# Mutating a minibinder against a Gemmata phage ABA sandwich protein

A tryptophan on a β-strand, flanked by leucine, isoleucine and phenylalanine side chains, marks this site on the phage ABA sandwich domain-containing protein from Gemmata.

Target sequence: MTPLAQTALDFARECLKWRKAEFSGTSHTELMWFNAPGGIRFLRFGDLSAVMSAVREWCDRTGCRIEMHYSPDQNGFGVLCEGVDTWDADPCHALLEACVEASRKLKIA

Starting binder, a helical design of 74 residues: MDYEEFRRKHDAAKTDDEAIDVIAEFMKELMRIEREQGGYTEEEERQLEEAAEAANKLPDPDAADKVWDKLFPQ

All structures and binding effects here are computed, so experiments might tell a different story. Each round mutates the binder's parent sequence, meaning the best design so far.

## Round 1: E49Y

Binder E49, in helix 3, lies against target F42. What does a tyrosine do here?

Result: Predicted binding is improved, and E49Y joins the parent sequence. Y49 still meets target F42, and binder W68 gains contact with target K20. An aromatic ring probably suits the phenylalanine better than a carboxylate does.

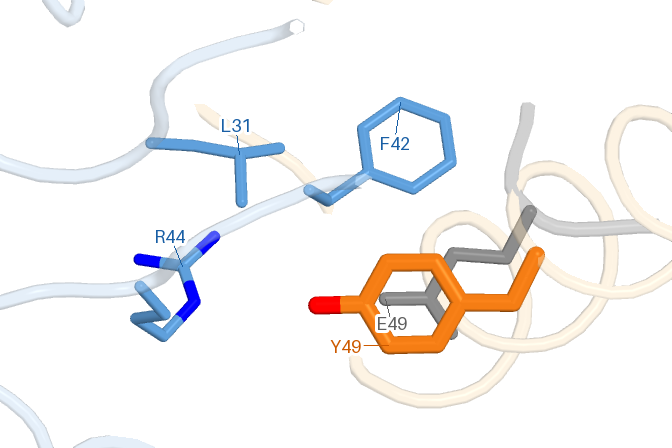
E49Y with target L31, F42 and R44, showing the old side chain in gray, the new in orange and target residues in blue. Only one of the repeated predictions is pictured each time, with dashes for its possible hydrogen bonds; the discussion ignores those that don't recur across predictions.

## Round 2: E34D

Binder E34, in helix 2, only grazes target residues S24 to S27. Does shortening it matter?

Result: Predicted binding is essentially unchanged, so the parent sequence stays. D34 just reaches target T29, apparently trading one marginal contact for another.

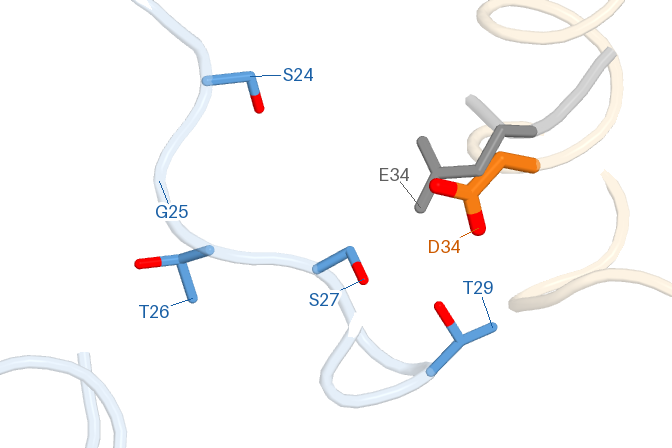
E34D beside target S24 to S27 and T29.

## Round 3: E45K

Binder E45, in helix 3, forms a salt bridge with target R44. What if its charge is reversed?

Result: The variant is predicted to bind about as well and is not kept. K45 brushes target T29, while binder Y49 gains a hydrogen bond to target R44, perhaps offsetting the lost bridge.

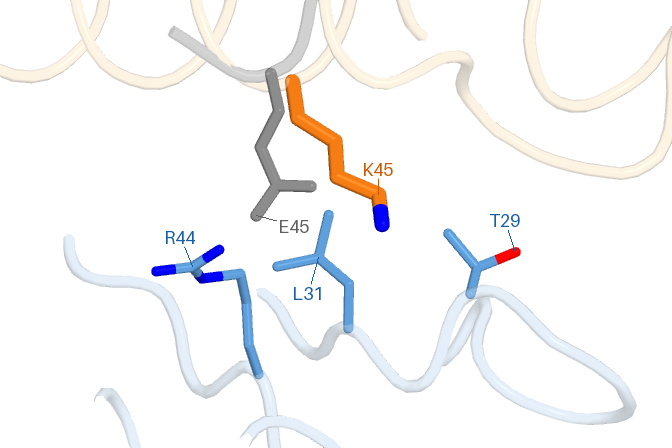
E45K with target T29, L31 and R44.

## Round 4: W68K

Binder W68, in helix 4, rests against target K20, E22, W33, F34 and N35. How does lysine compare?

Result: Predicted binding is reduced, so W68 stays. K68 hydrogen-bonds to the backbone of target K20 but lies against only that residue and target N35. A thin chain probably cannot cover what the broad indole ring does.

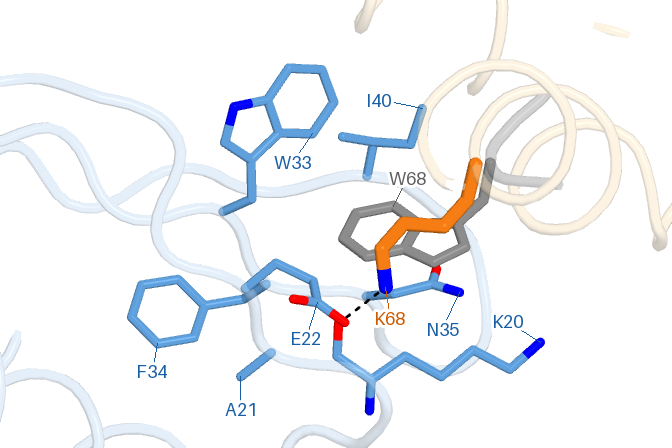
W68K among target K20, E22, W33, F34 and N35.

## Round 5: W68E

What happens when the same tryptophan, spanning target K20, E22 and W33 to N35, becomes glutamate?

Result: This variant is predicted to bind far worse and is dropped. E68 retains only target N35, and binder L48 loses target W33. Besides the lost packing, a negative charge near target E22 may add repulsion.

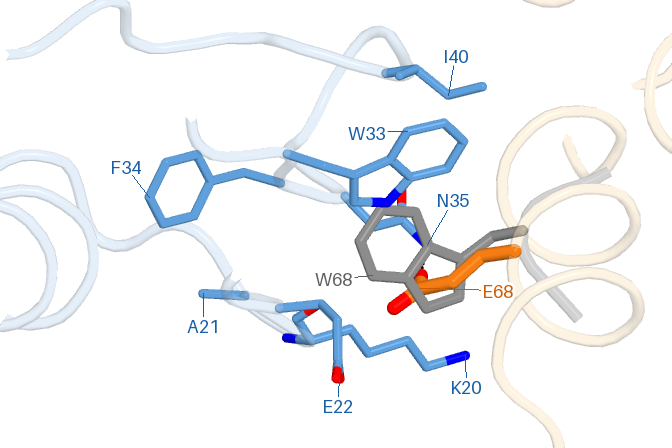
W68E among target K20, E22, W33, F34 and N35.

## Round 6: E45A

Alanine removes the charge that pairs binder E45 with target R44. What follows?

Result: Predicted binding is about the same, and the parent sequence stands. A45 hardly reaches target R44, which suggests that this salt bridge contributes little overall.

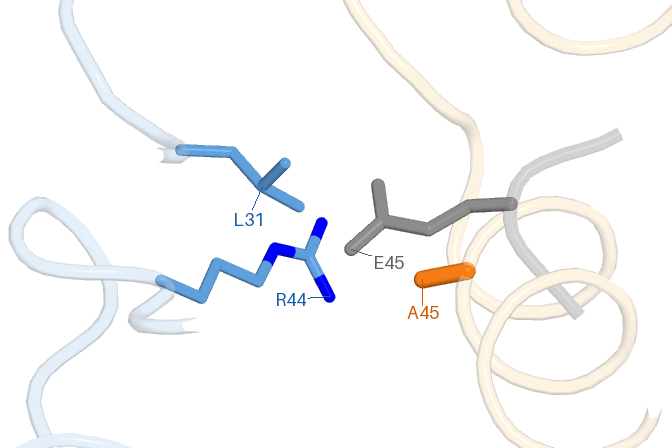
E45A with target L31 and R44.

## Round 7: A64T

Binder A64, in helix 4, sits against target G39. What does threonine bring?

Result: There is no clear change in predicted binding, and A64 remains. T64 touches target G39 and I40 and hydrogen-bonds to target N35. That bond may merely repay the cost of stripping water from the hydroxyl.

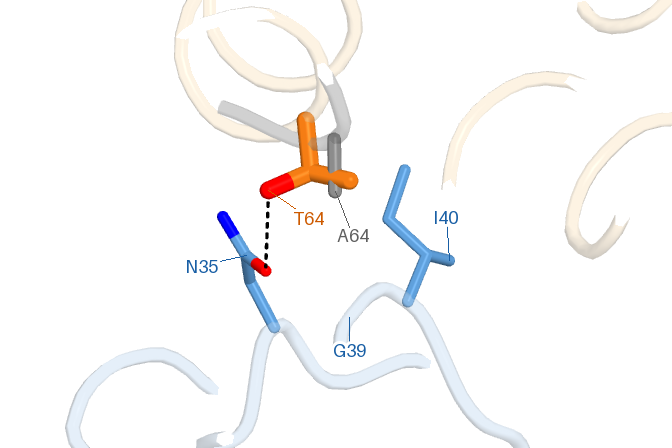
A64T with target N35, G39 and I40.

## Round 8: E34Y

Binder E34 skims the target from S24 to S27. How does a large aromatic side chain fare?

Result: Predicted binding is effectively unchanged, so the mutation is set aside. Y34 lies against target S24, T26 and T29, hydrogen-bonding to the last. The added contacts do not explain the lack of gain.

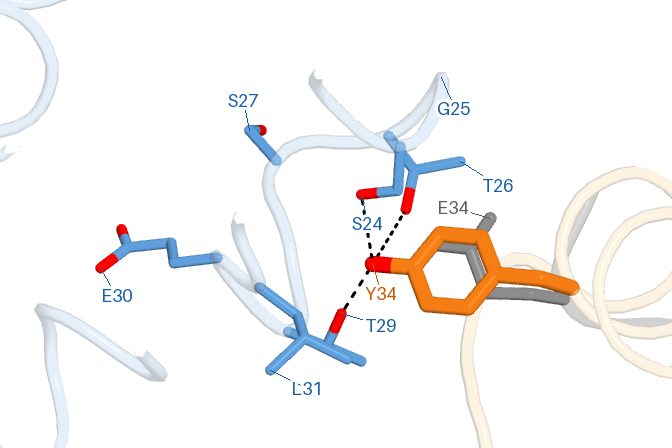
E34Y beside target S24, T26 and T29.

## Round 9: M31K and D65E

Binder M31, in helix 2, touches target W33. Binder D65, in helix 4, forms a salt bridge with target R19 and a hydrogen bond with target N35. What do lysine and glutamate do together?

Result: The pair improves predicted binding, and both enter the parent sequence. K31 only brushes target S24 and W33, while E65 keeps the hydrogen bond but loses the bridge. These contacts do not account for the gain, and neither mutation can be credited alone.

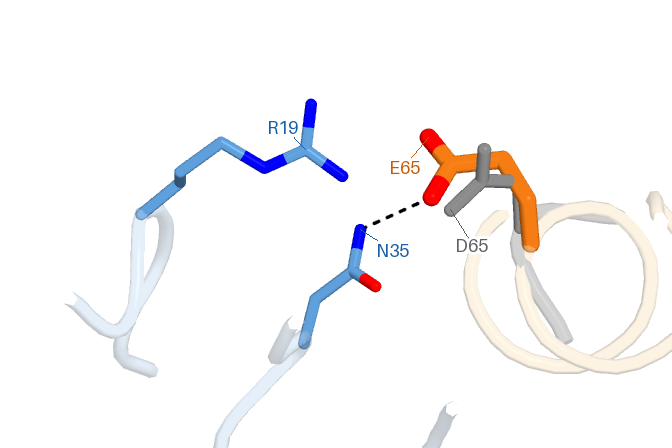
D65E with target R19 and N35.

## Round 10: M27F

Binder M27, in helix 2, nestles against target W33 and I40. How does phenylalanine compare?

Result: The design is predicted to bind worse, so M27 stays. F27 keeps both contacts and adds target F42, but its rigid bulk may fit less comfortably than flexible methionine.

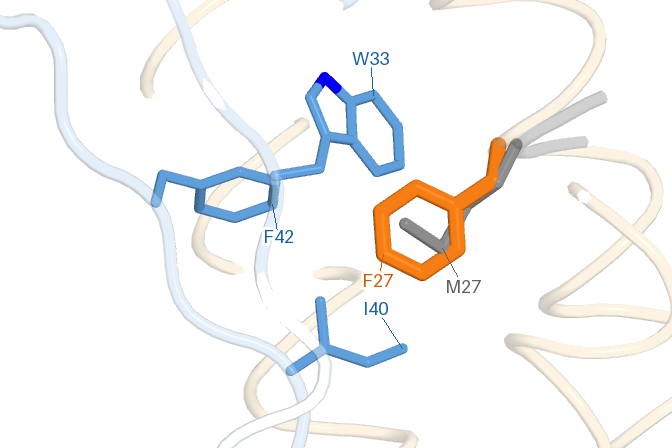
M27F with target W33, I40 and F42.

## Round 11: A64H

Binder A64 touches only target G39. What if it grows into histidine?

Result: Predicted binding stays about level, and alanine is retained. H64 meets target G38, G39 and I40 and hydrogen-bonds to the target's G39 backbone. As with threonine, burying polar atoms may cancel the benefit.

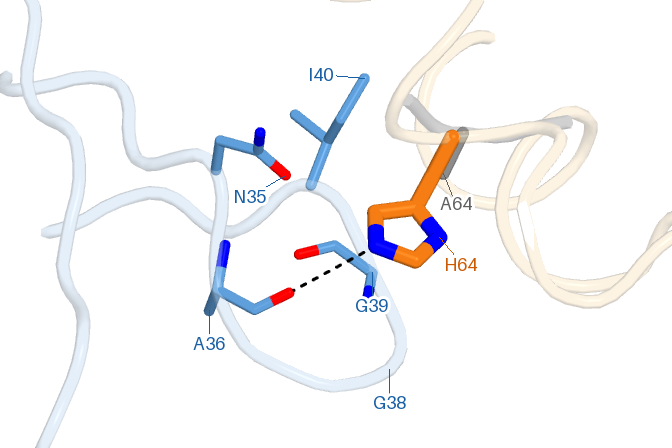
A64H beside target G38, G39 and I40.

## Round 12: N56M

Binder N56, in helix 3, touches target G39 and hydrogen-bonds to the backbone of target I40. What is the effect of methionine?

Result: The mutation reduces predicted binding and is discarded. M56 contacts only target G38. Losing the amide probably leaves a target backbone group without its partner.

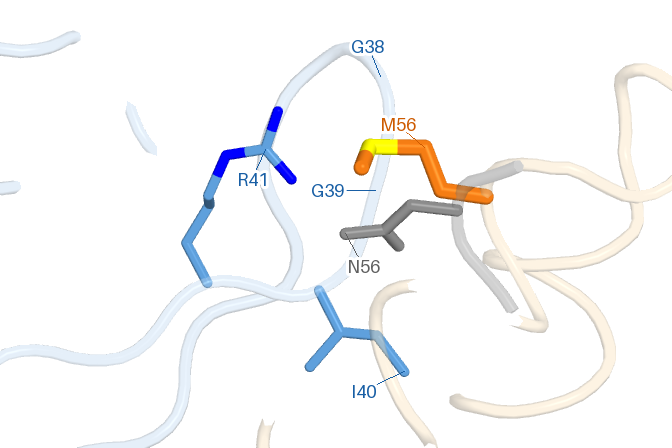
N56M beside target G38 to R41.

## Round 13: Y49L and F72M

Binder Y49 leans on target F42, and binder F72, in the closing loop, on target E22 and W33. What happens when both rings become nonaromatic chains?

Result: Predicted binding is greatly reduced, and neither mutation is kept. L49 still meets target F42, but M72 makes no lasting contact. Lost aromatic packing is a likely cause, though each position's share is unknown.

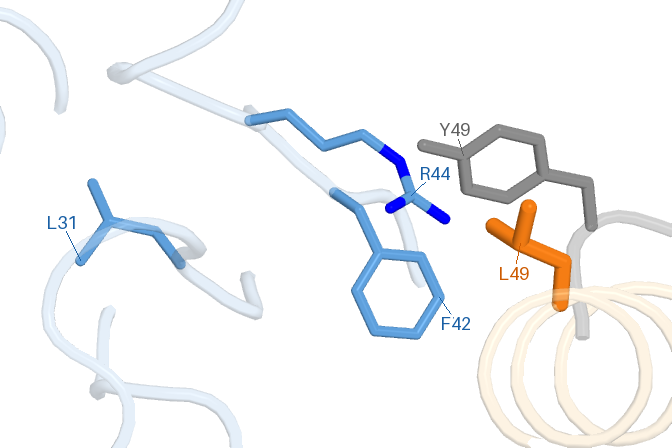
Y49L with target L31, F42 and R44.

## Round 14: E45V

Binder E45 still pairs with target R44. What does a branched, nonpolar valine do?

Result: The design is predicted to bind better, and E45V joins the parent sequence. V45 rests against target R44, which now forms a salt bridge with binder E42. Binder E34 and the binder's Y40 backbone gain hydrogen bonds to target S27 and T29, respectively. Valine may supply packing against the arginine that lysine and alanine do not.

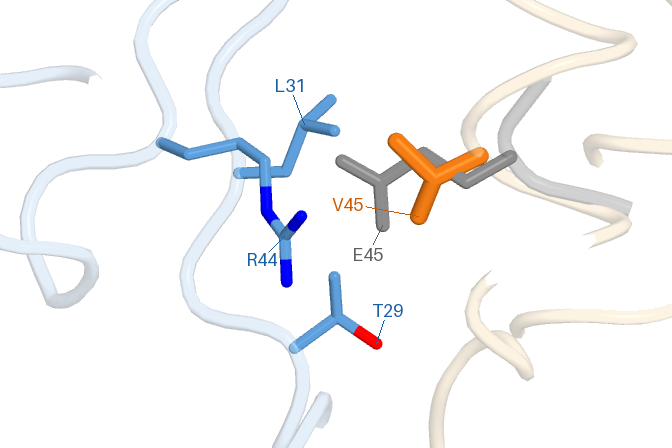
E45V with target T29, L31 and R44.

## Round 15: G38A

Binder G38, in a loop, hydrogen-bonds through its backbone to target H28. Does adding a methyl group matter?

Result: Predicted binding is practically unchanged, and glycine stays. A38 makes the same bonds, presumably because they need no particular side chain.

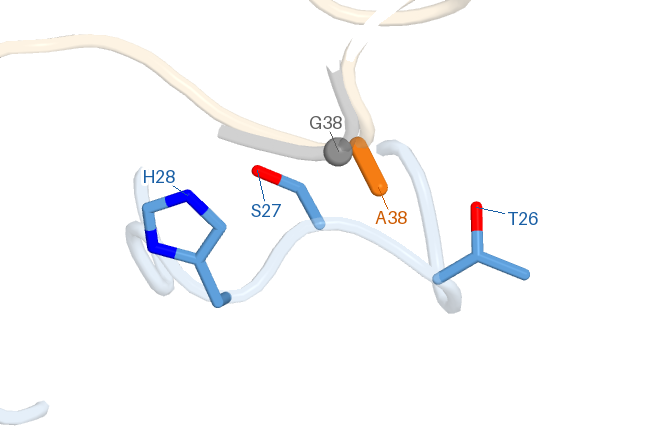
Binder G38A beside target T26, S27 and H28.

## Round 16: M27L

Binder M27 contacts target W33 and I40. How does the similarly sized leucine fare?

Result: It is predicted to bind about equally well and is not adopted. L27 keeps target W33 but not I40, and binder L71 loses target W33. Similar size and hydrophobicity may be enough here.

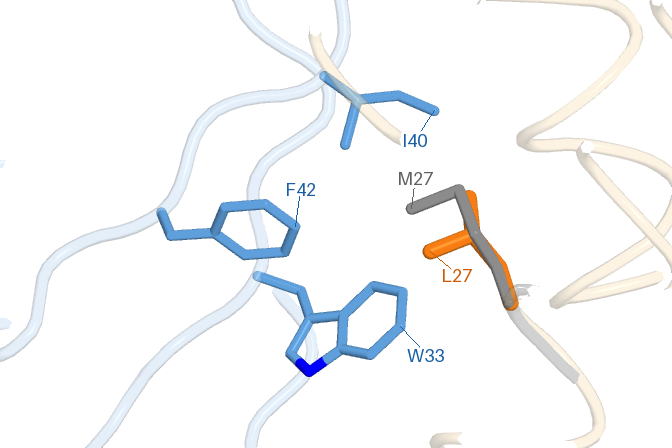
M27L with target W33, I40 and F42.

## Round 17: M27A and F72V

Binder M27 touches target W33 and I40, while binder F72 touches target E22 and W33. What if both shrink?

Result: Predicted binding is sharply reduced, so the parent sequence stands. A27 scarcely reaches target W33, and V72 retains only target E22. Uncovering the tryptophan probably outweighs new salt bridges elsewhere, although the two mutations' effects cannot be separated.

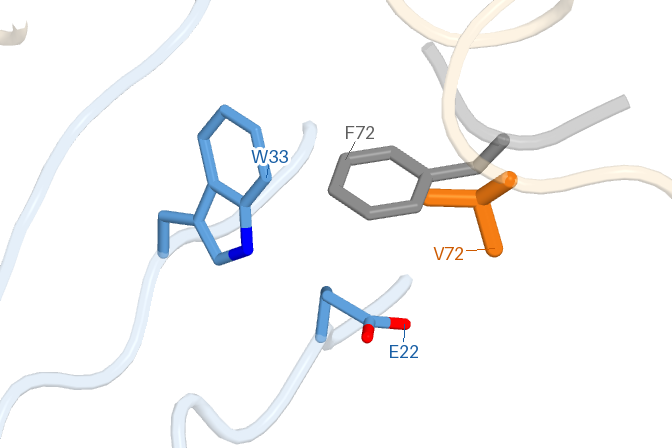
F72V with target E22 and W33.

## The final design: M31K, E45V, E49Y and D65E

The best design comes from round 14. It is predicted to bind far better than the start, with a confidently modelled interface.

Final sequence: MDYEEFRRKHDAAKTDDEAIDVIAEFMKELKRIEREQGGYTEEEVRQLYEAAEAANKLPDPDAAEKVWDKLFPQ

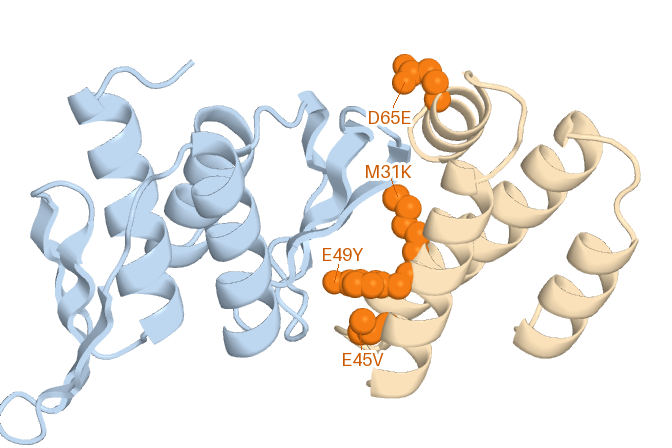
The final complex, with the target pale blue, the binder pale orange and side chains that differ from the start as orange spheres.

## What this target wants

The predictions favor nonpolar cover over target W33, I40 and F42. On the binder, that means a broad tryptophan at 68, methionine or leucine at 27, tyrosine at 49 and probably phenylalanine at 72, which is changed only alongside other positions. Binder L48, A52, V67 and L71 complete this surface but are untested.

Around it, the predictions favor binder N56 for its bond to the target backbone, V45 against target R44, and binder K31 and E65 taken together. They argue against charged replacements at binder position 68, phenylalanine at 27, methionine at 56, and trimming 72 together with 27 or 49. Extra contacts from binder positions 34 and 64 bring no predicted gain.